# Side-chain recognition between a minibinder and LrpC

The target is the HTH-type transcriptional regulator LrpC from Bacillales.

Target sequence: MPKHLMNKKLFSYDFNKSEIDEINFKILQELQLEPRLTMTELGRRVGLSSPSVTERVRRLEESEVIKGYSLDLNPAALGLPIGVYIRIRPNSGKLSIIAELALSIPEVVECHRITGEDCFILKVYIPAIDQLDRILDQFLLYGSTTTTIIQSSPVTMKSLPIEEIDENVGK

Starting binder: MIIEIIIIYFNGDKKRKVRRTVEVDEDDDTIPTPDEVPIDDPDAEYVRILIFVYDDDGNLISLDQQNRRLRR

In silico complex, binder last:
């Protein structure tokens, strides 16, 4: 374990302010599997009235335990069949401008700061491979890039393996 | 199987593109990495190397790419 990167300190989320009881964990488990459940059906599954479960979901949203809802679209079906990962090794002093550029490029659907020499990783979808240079050109002066194609995705976005918080955690 | 290698040399606002194509047998382990591609303009400021691999039907099955600075 890198001493500078204490595991628990990398994630500065305040668990005490976002207490998640047994019912809230069950709500999250059900919604991860079936996010379009009605509040009536969700309430039935977790043993609450529709108004009670609605209030709990609202609180989970307000506290950012639920950060939002999104569609899991198939890029190939939507004219974006080419997926690539681009790693960037920044030139000295270029971290902020690379992040700003990545945010500004619509084809960049994910951008992460990671450890190591290639400390940016971008996920990009394009309609044809001849569009890759246009995206790479935008980073040319700011860092070295390495690009690989996504050949397949045997695991895609799936449920987080959440479990009830042990009441002794953090004591 | 077809390997297409594109090398782009950058000097200021000017680009020079070189394209090479090699036909190889399937199961050939000789697909180069970008570091293994010879550079014929060592005075360029930057180089971009792209290596595309196509199957016999012309489908893109592999891509490897690297940008790097050549001159200080």
């Amino acid at each position: 374990m890198p001493k500078h990167l204490m595991n628990k300190k990398l994630f500065s989320y305040d668990f005490n302010k976002s207490e998640i009881d047994e019912i809230n964990f069950k709500i999250l488990q059900e919604l991860q599997l079936e996010p379009r459940l009605t509040m009536t059906e969700l309430g039935r599954r977790v043993g609450l009235s529709s108004p009670s479960v609605t209030e709990r979901v609202r609180r989970l949203e307000e506290s950012e335990v639920i950060k939002g809802y999104s569609l899991d679209l198939n890029p190939a079906a939507l004219g974006l069949p080419i997926g690539v990962y681009i790693r960037i090794r920044p030139n000295s002093g270029k971290l902020s401008i690379i992040a700003e550029l990545a945010l500004s490029i619509p084809e960049v659907v994910e951008c992460h700061r990671i450890t190591g020499e290639d400390c940016f990783i971008l996920k990009v979808y394009i309609p044809a491979i001849d569009q890759l240079d246009r995206i790479l050109d935008q980073f040319l002066l700011y860092g070295s890039t390495t690009t690989t194609i996504i050949q397949s995705s045997p695991v895609t976005m799936k449920s987080l393996p959440i479990e009830e918080i042990d009441e002794n955690v953090g004591k | 199987m077809i390997i297409e290698i594109i090398i782009i040399y950058f000097n200021g606002d000017k680009k020079r593109k070189v394209r090479r194509t090699v036909e190889v047998d399937e199961d050939d382990d000789t697909i180069p990495t970008p570091d293994e591609v010879p550079i014929d303009d060592p005075d360029a400021e930057y180089v971009r190397i792209l290596i595309f691999v196509y199957d016999d039907d012309g489908n893109l099955i592999s891509l490897d790419q690297q940008n790097r600075r050549l001159r200080r």

All structures and binding effects here are computed predictions, plausible but unmeasured.

## The fourth strand and its neighbors

Were the binder to take on L63V+Q65D+Q66K, the predicted result would be weaker binding. In the starting design, the first baseline, L63 on the fourth strand rests against target I129, L132, T147 and I149, while binder Q65 touches target L136 and hydrogen-bonds to T145 and T147. The variant cannot be placed reliably, so reduced packing and a charge near target L136 are only possible causes.

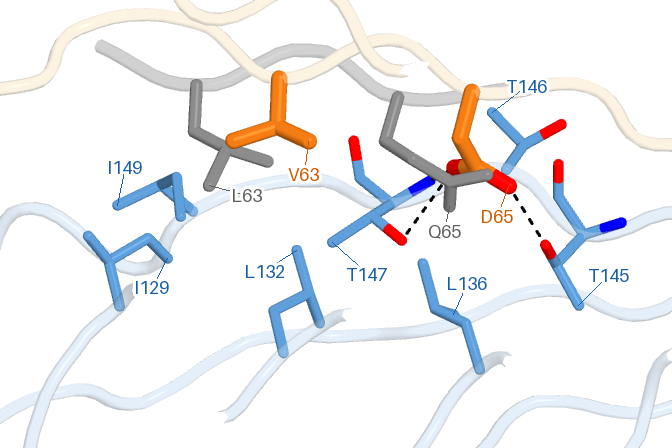
Q65D and L63V near target I129, L136 and T147, with old side chains gray, new ones orange and target residues blue. Dashes in these pictures mark polar contacts in a single prediction; the text counts only contacts that most of the models share.

Once T21V+Q65V is made, the modelled interaction is undermined. Binder T21, on the second strand, has no lasting target contact, and valine at 65 cannot make glutamine's side-chain hydrogen bonds. With no dependable bound structure, either change could be responsible.

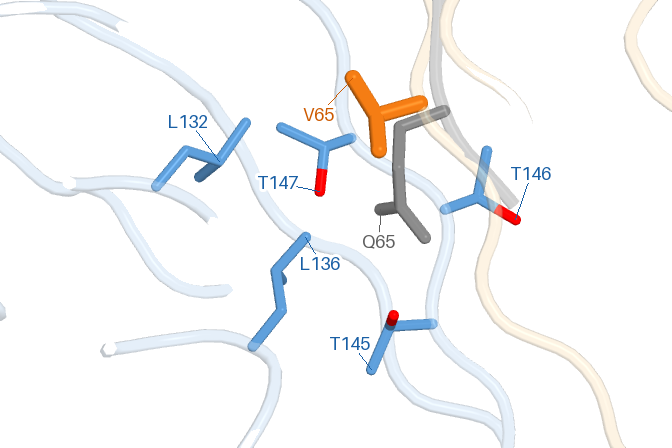
Q65V beside target L136, T145 and T147.

For N67Q+R68Y, the affinity prediction is an improvement over the baseline. Binder Q67 keeps asparagine's backbone pairing with target T145, but now hydrogen-bonds to the backbone of L136 and lies against L140. Its extra methylene seems to carry the amide across to the target helix. Binder position 68 only grazes target S144 either way, which points to Q67 without isolating it. Both changes enter the baseline.

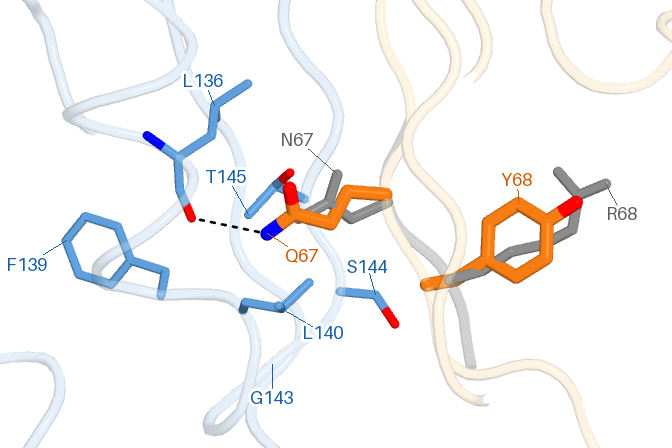
N67Q+R68Y near target L136, L140, S144 and T145.

When it comes to I61L+Q66E, predicted binding stays about where it was. Binder position 61 bonds to target Q151 through its backbone, which either side chain allows, and binder position 66 remains at the fringe of target T145 and T146. Binder L63 loses some packing at no evident cost. The baseline stands.

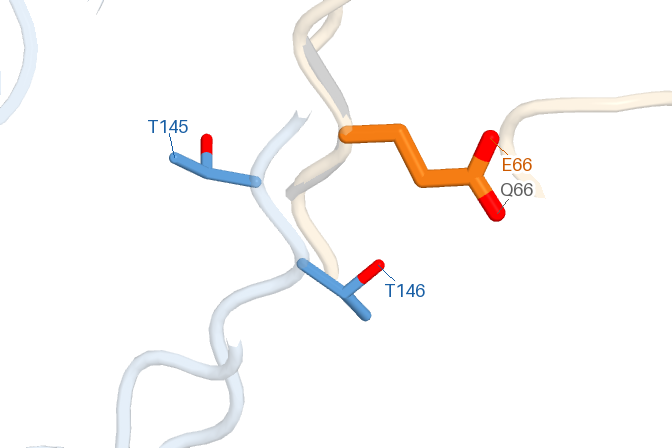
Q66E beside target T145 and T146.

The computed affinity of L60F+L63W+Q65S, set against the baseline, comes out far behind. Binder loop residue 60 keeps target I149 but loses I129. Binder S65 retains only the backbone pairing with target T147, giving up packing on it and on L136. Although binder W63 additionally reaches target V84, bulk there apparently cannot offset the losses on either side.

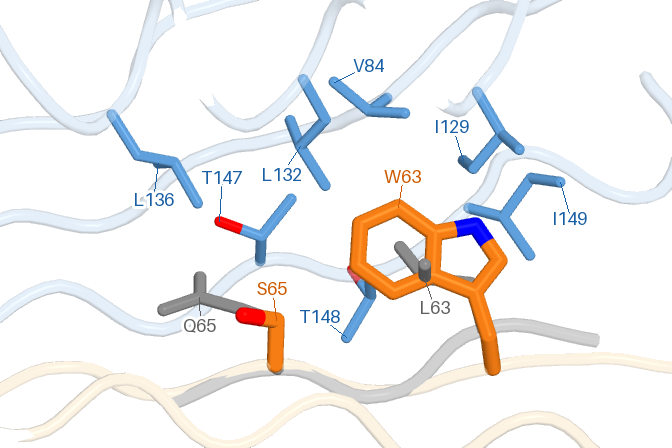
L63W and Q65S among target V84, I129, L136 and T147.

Under L50M+I61L+L63V, the modelled interaction is essentially undisturbed, and the baseline is retained. Binder M50, on the third strand, gains contact with target D133, while the smaller binder V63 keeps only target I129 and I149. Leucine's wider reach at 63 may be dispensable, unless methionine compensates.

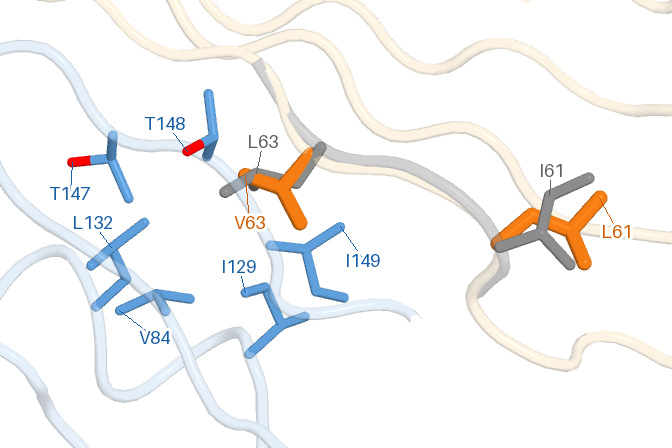
L63V and I61L near target I129, L132 and I149.

## The surface around target L140

Were the binder to adopt L60Q+Q67E, a large loss of binding would be expected. No trustworthy complex emerges, but the old contacts suggest reasons. Binder position 60 turns polar beside target I129 and I149, and glutamate at binder position 67 cannot donate a hydrogen bond to the target L136 backbone.

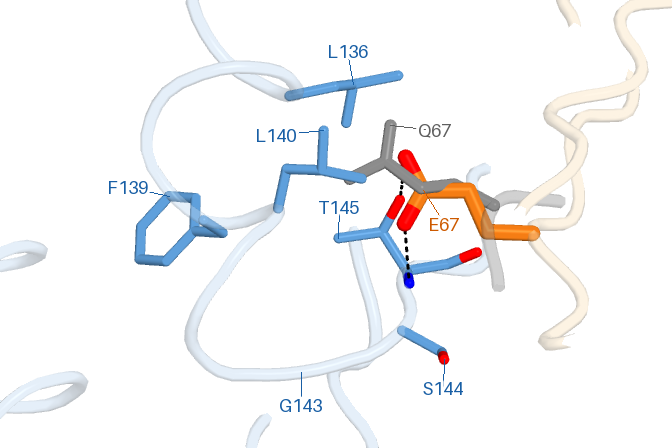
Q67E near target L136, L140 and T145.

Once F10V+D64N+Q67M is made, the predicted interaction is severely weakened, and the binder's placement becomes uncertain. In the baseline, first-strand F10 and fourth-strand Q67 both cover target L140, while binder D64 is peripheral. Valine has less reach than phenylalanine and methionine lacks an amide, so both changes may hurt.

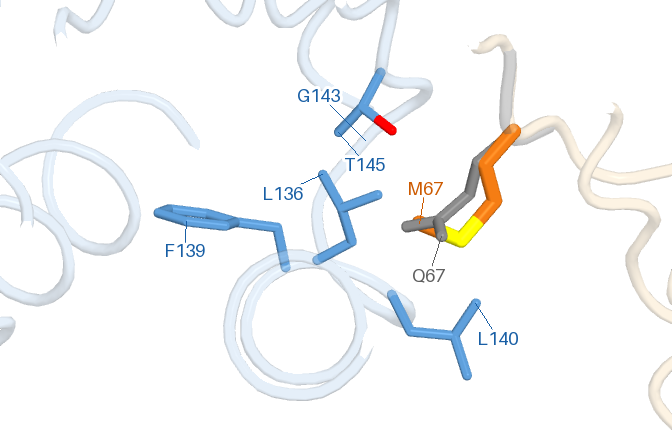
Q67M near target L136, L140 and T145.

For Y46F+Q67L+Y68T, the affinity prediction is a steep decline. Third-strand Y46, which lies against target L140 and L141, loses its hydroxyl, and binder position 67 again loses its amide. No reliable structure shows the consequences. Every replacement of Q67 fares badly, suggesting that the amide matters, though each comes with other changes.

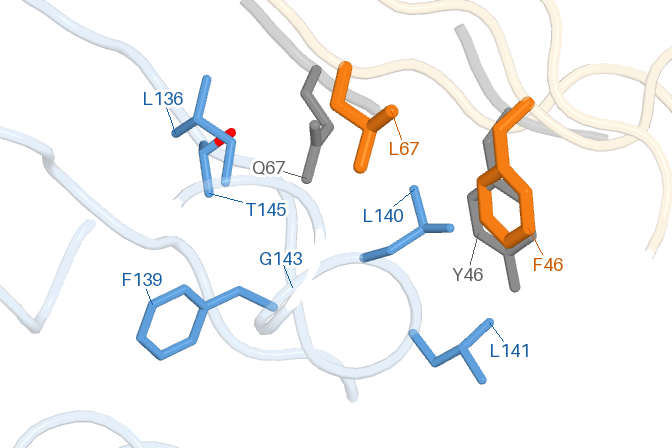
Q67L and Y46F around target L136, L140 and L141.

## The sheet facing the target helix

When it comes to L50Y+D64E, predicted binding gets better. Binder L50 scarcely reaches the helix, whereas Y50 contacts target L132, D133 and L136 and hydrogen-bonds to D133. A long ring with a polar tip plausibly suits this partly hydrophobic, partly charged surface. Binder E64 stays marginal, though its share is not tested separately. Both changes are carried forward.

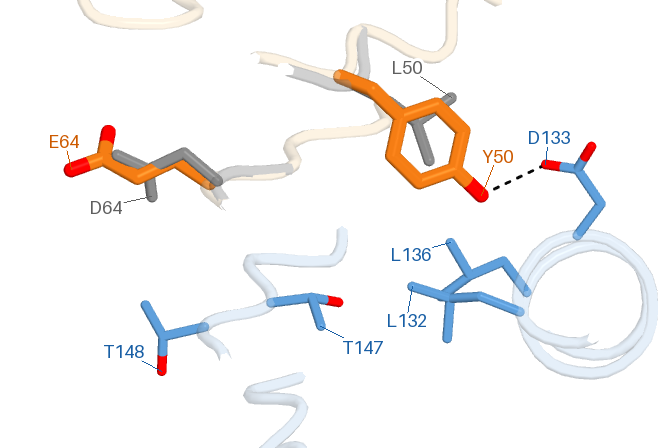
L50Y+D64E near target L132, D133, L136 and T147.

The computed affinity of F10V+K15R+Y46I comes out far behind the baseline. Both binder rings over target L140 become smaller branched groups, while binder K15, the salt-bridge partner of target D137, gives way to another positive residue. Lost aromatic cover is a likely cause, but the variant has no credible bound arrangement to confirm it.

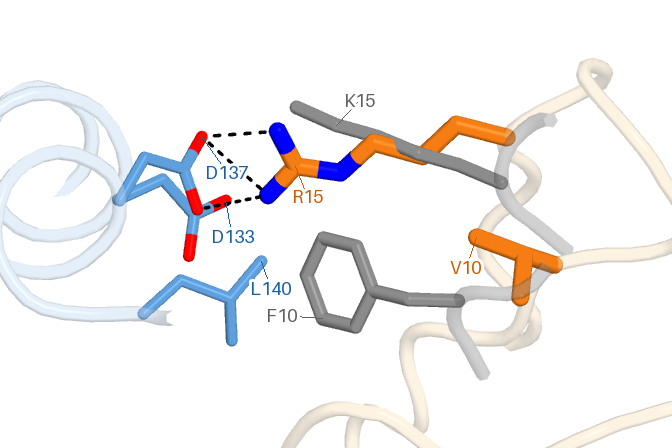
K15R and F10V near target D133, D137 and L140.

With I7V+Q65V, the predicted strength of the interaction is little changed, so the baseline stays. Binder position 7, on the first strand, makes no persistent target contact. Binder V65 keeps the backbone pairing with target T147 and the packing on L136 and T147, while binder Y50 loses its helix packing. Glutamine's side-chain hydrogen bonds thus appear dispensable here, and the earlier decline with Q65V may reflect T21V or the different baseline.

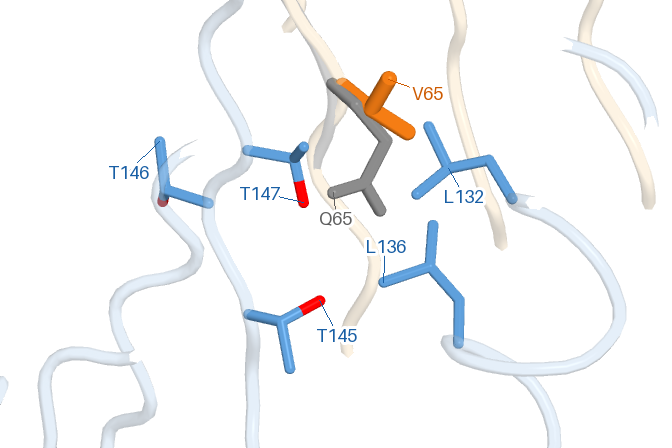
Q65V beside target L132, L136 and T147.

Were the binder to take on K15R+Y46W, the expected result would be weaker binding. Second-strand R15 preserves the salt bridge to target D137, and binder W46 keeps target L140 and L141 while adding G143. These contacts do not explain the decline.

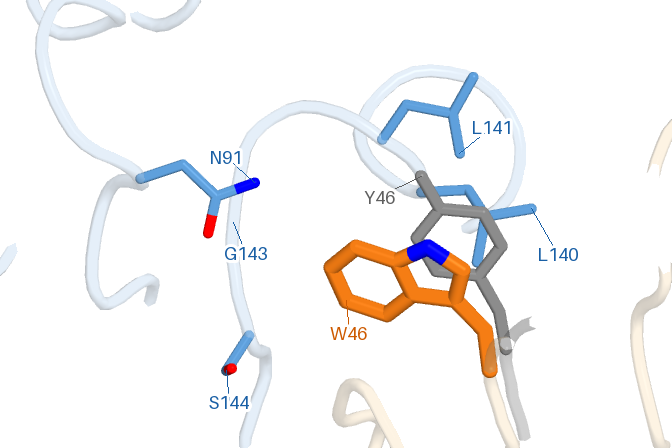
Y46W beside target L140, L141 and G143.

Once F52I+I61L+Q65V is made, the modelled interaction is strengthened, and this variant becomes the baseline. Third-strand I52 meets target I129 as phenylalanine did, and binder L61 and V65 keep their backbone bonds. Binder Y50 trades target L132 and L136 for I129, which binder L63 releases. Since I61L and Q65V each appear in neutral variants, repacking around I52 is a reasonable but unproven explanation.

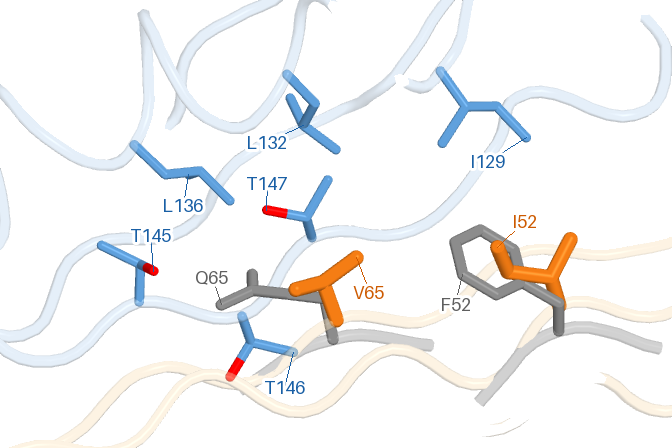
Q65V and F52I near target I129, L136 and T147.

For K15R+Y54R, the affinity prediction shows no real departure from the baseline. Binder R15 again pairs with target D137, and third-strand position 54 only skims target I129 with either side chain. Binder L63 regains target I129 without apparent benefit. Neither change is kept.

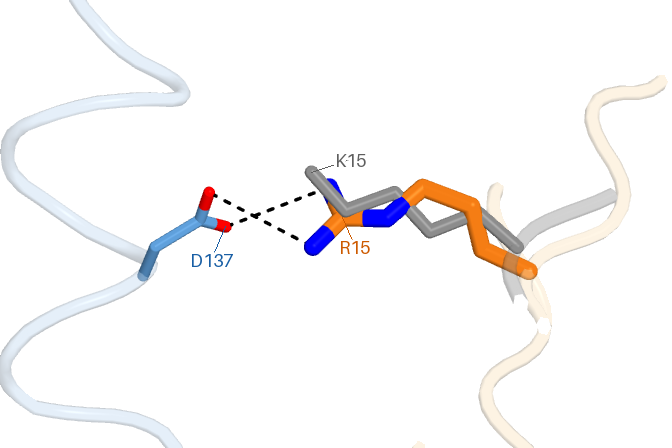
K15R beside target D137.

## The whole interface

The best design carries L50Y+F52I+I61L+D64E+Q65V+N67Q+R68Y and is predicted to bind far better than the start, in a confidently modelled complex.

Final binder: MIIEIIIIYFNGDKKRKVRRTVEVDEDDDTIPTPDEVPIDDPDAEYVRIYIIVYDDDGNLLSLEVQQYRLRR

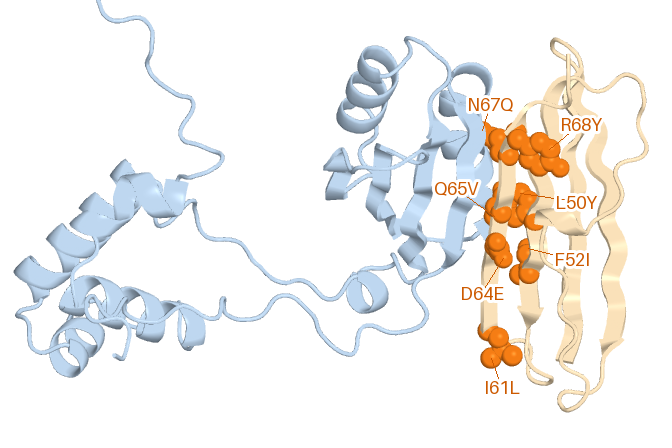
The final complex, with the target pale blue, the binder pale orange and side chains that differ from the start as orange spheres.

The predictions favor a binder strand whose backbone, at positions 61, 63, 65 and 67, bonds to target Q151, I149, T147 and T145, respectively. Modest aliphatic side chains serve at 61, 63 and, in a suitable background, 65. Glutamine is preferred at 67, where it links the target's strand and helix.

Along that helix, they favor hydrophobic cover at both ends: binder I52 and L60 on target I129, and binder F10 and Y46 on target L140. Between them, target D133 and D137 are met by the binder's positive K15, K17 and R48, with Y50 adding a ring and hydrogen bonding.

Judging from combined changes, the predictions disfavor replacing binder Q67, shrinking the rings at 10 and 46, making 60 polar, or pairing bulky aromatics at 60 and 63 with serine at 65.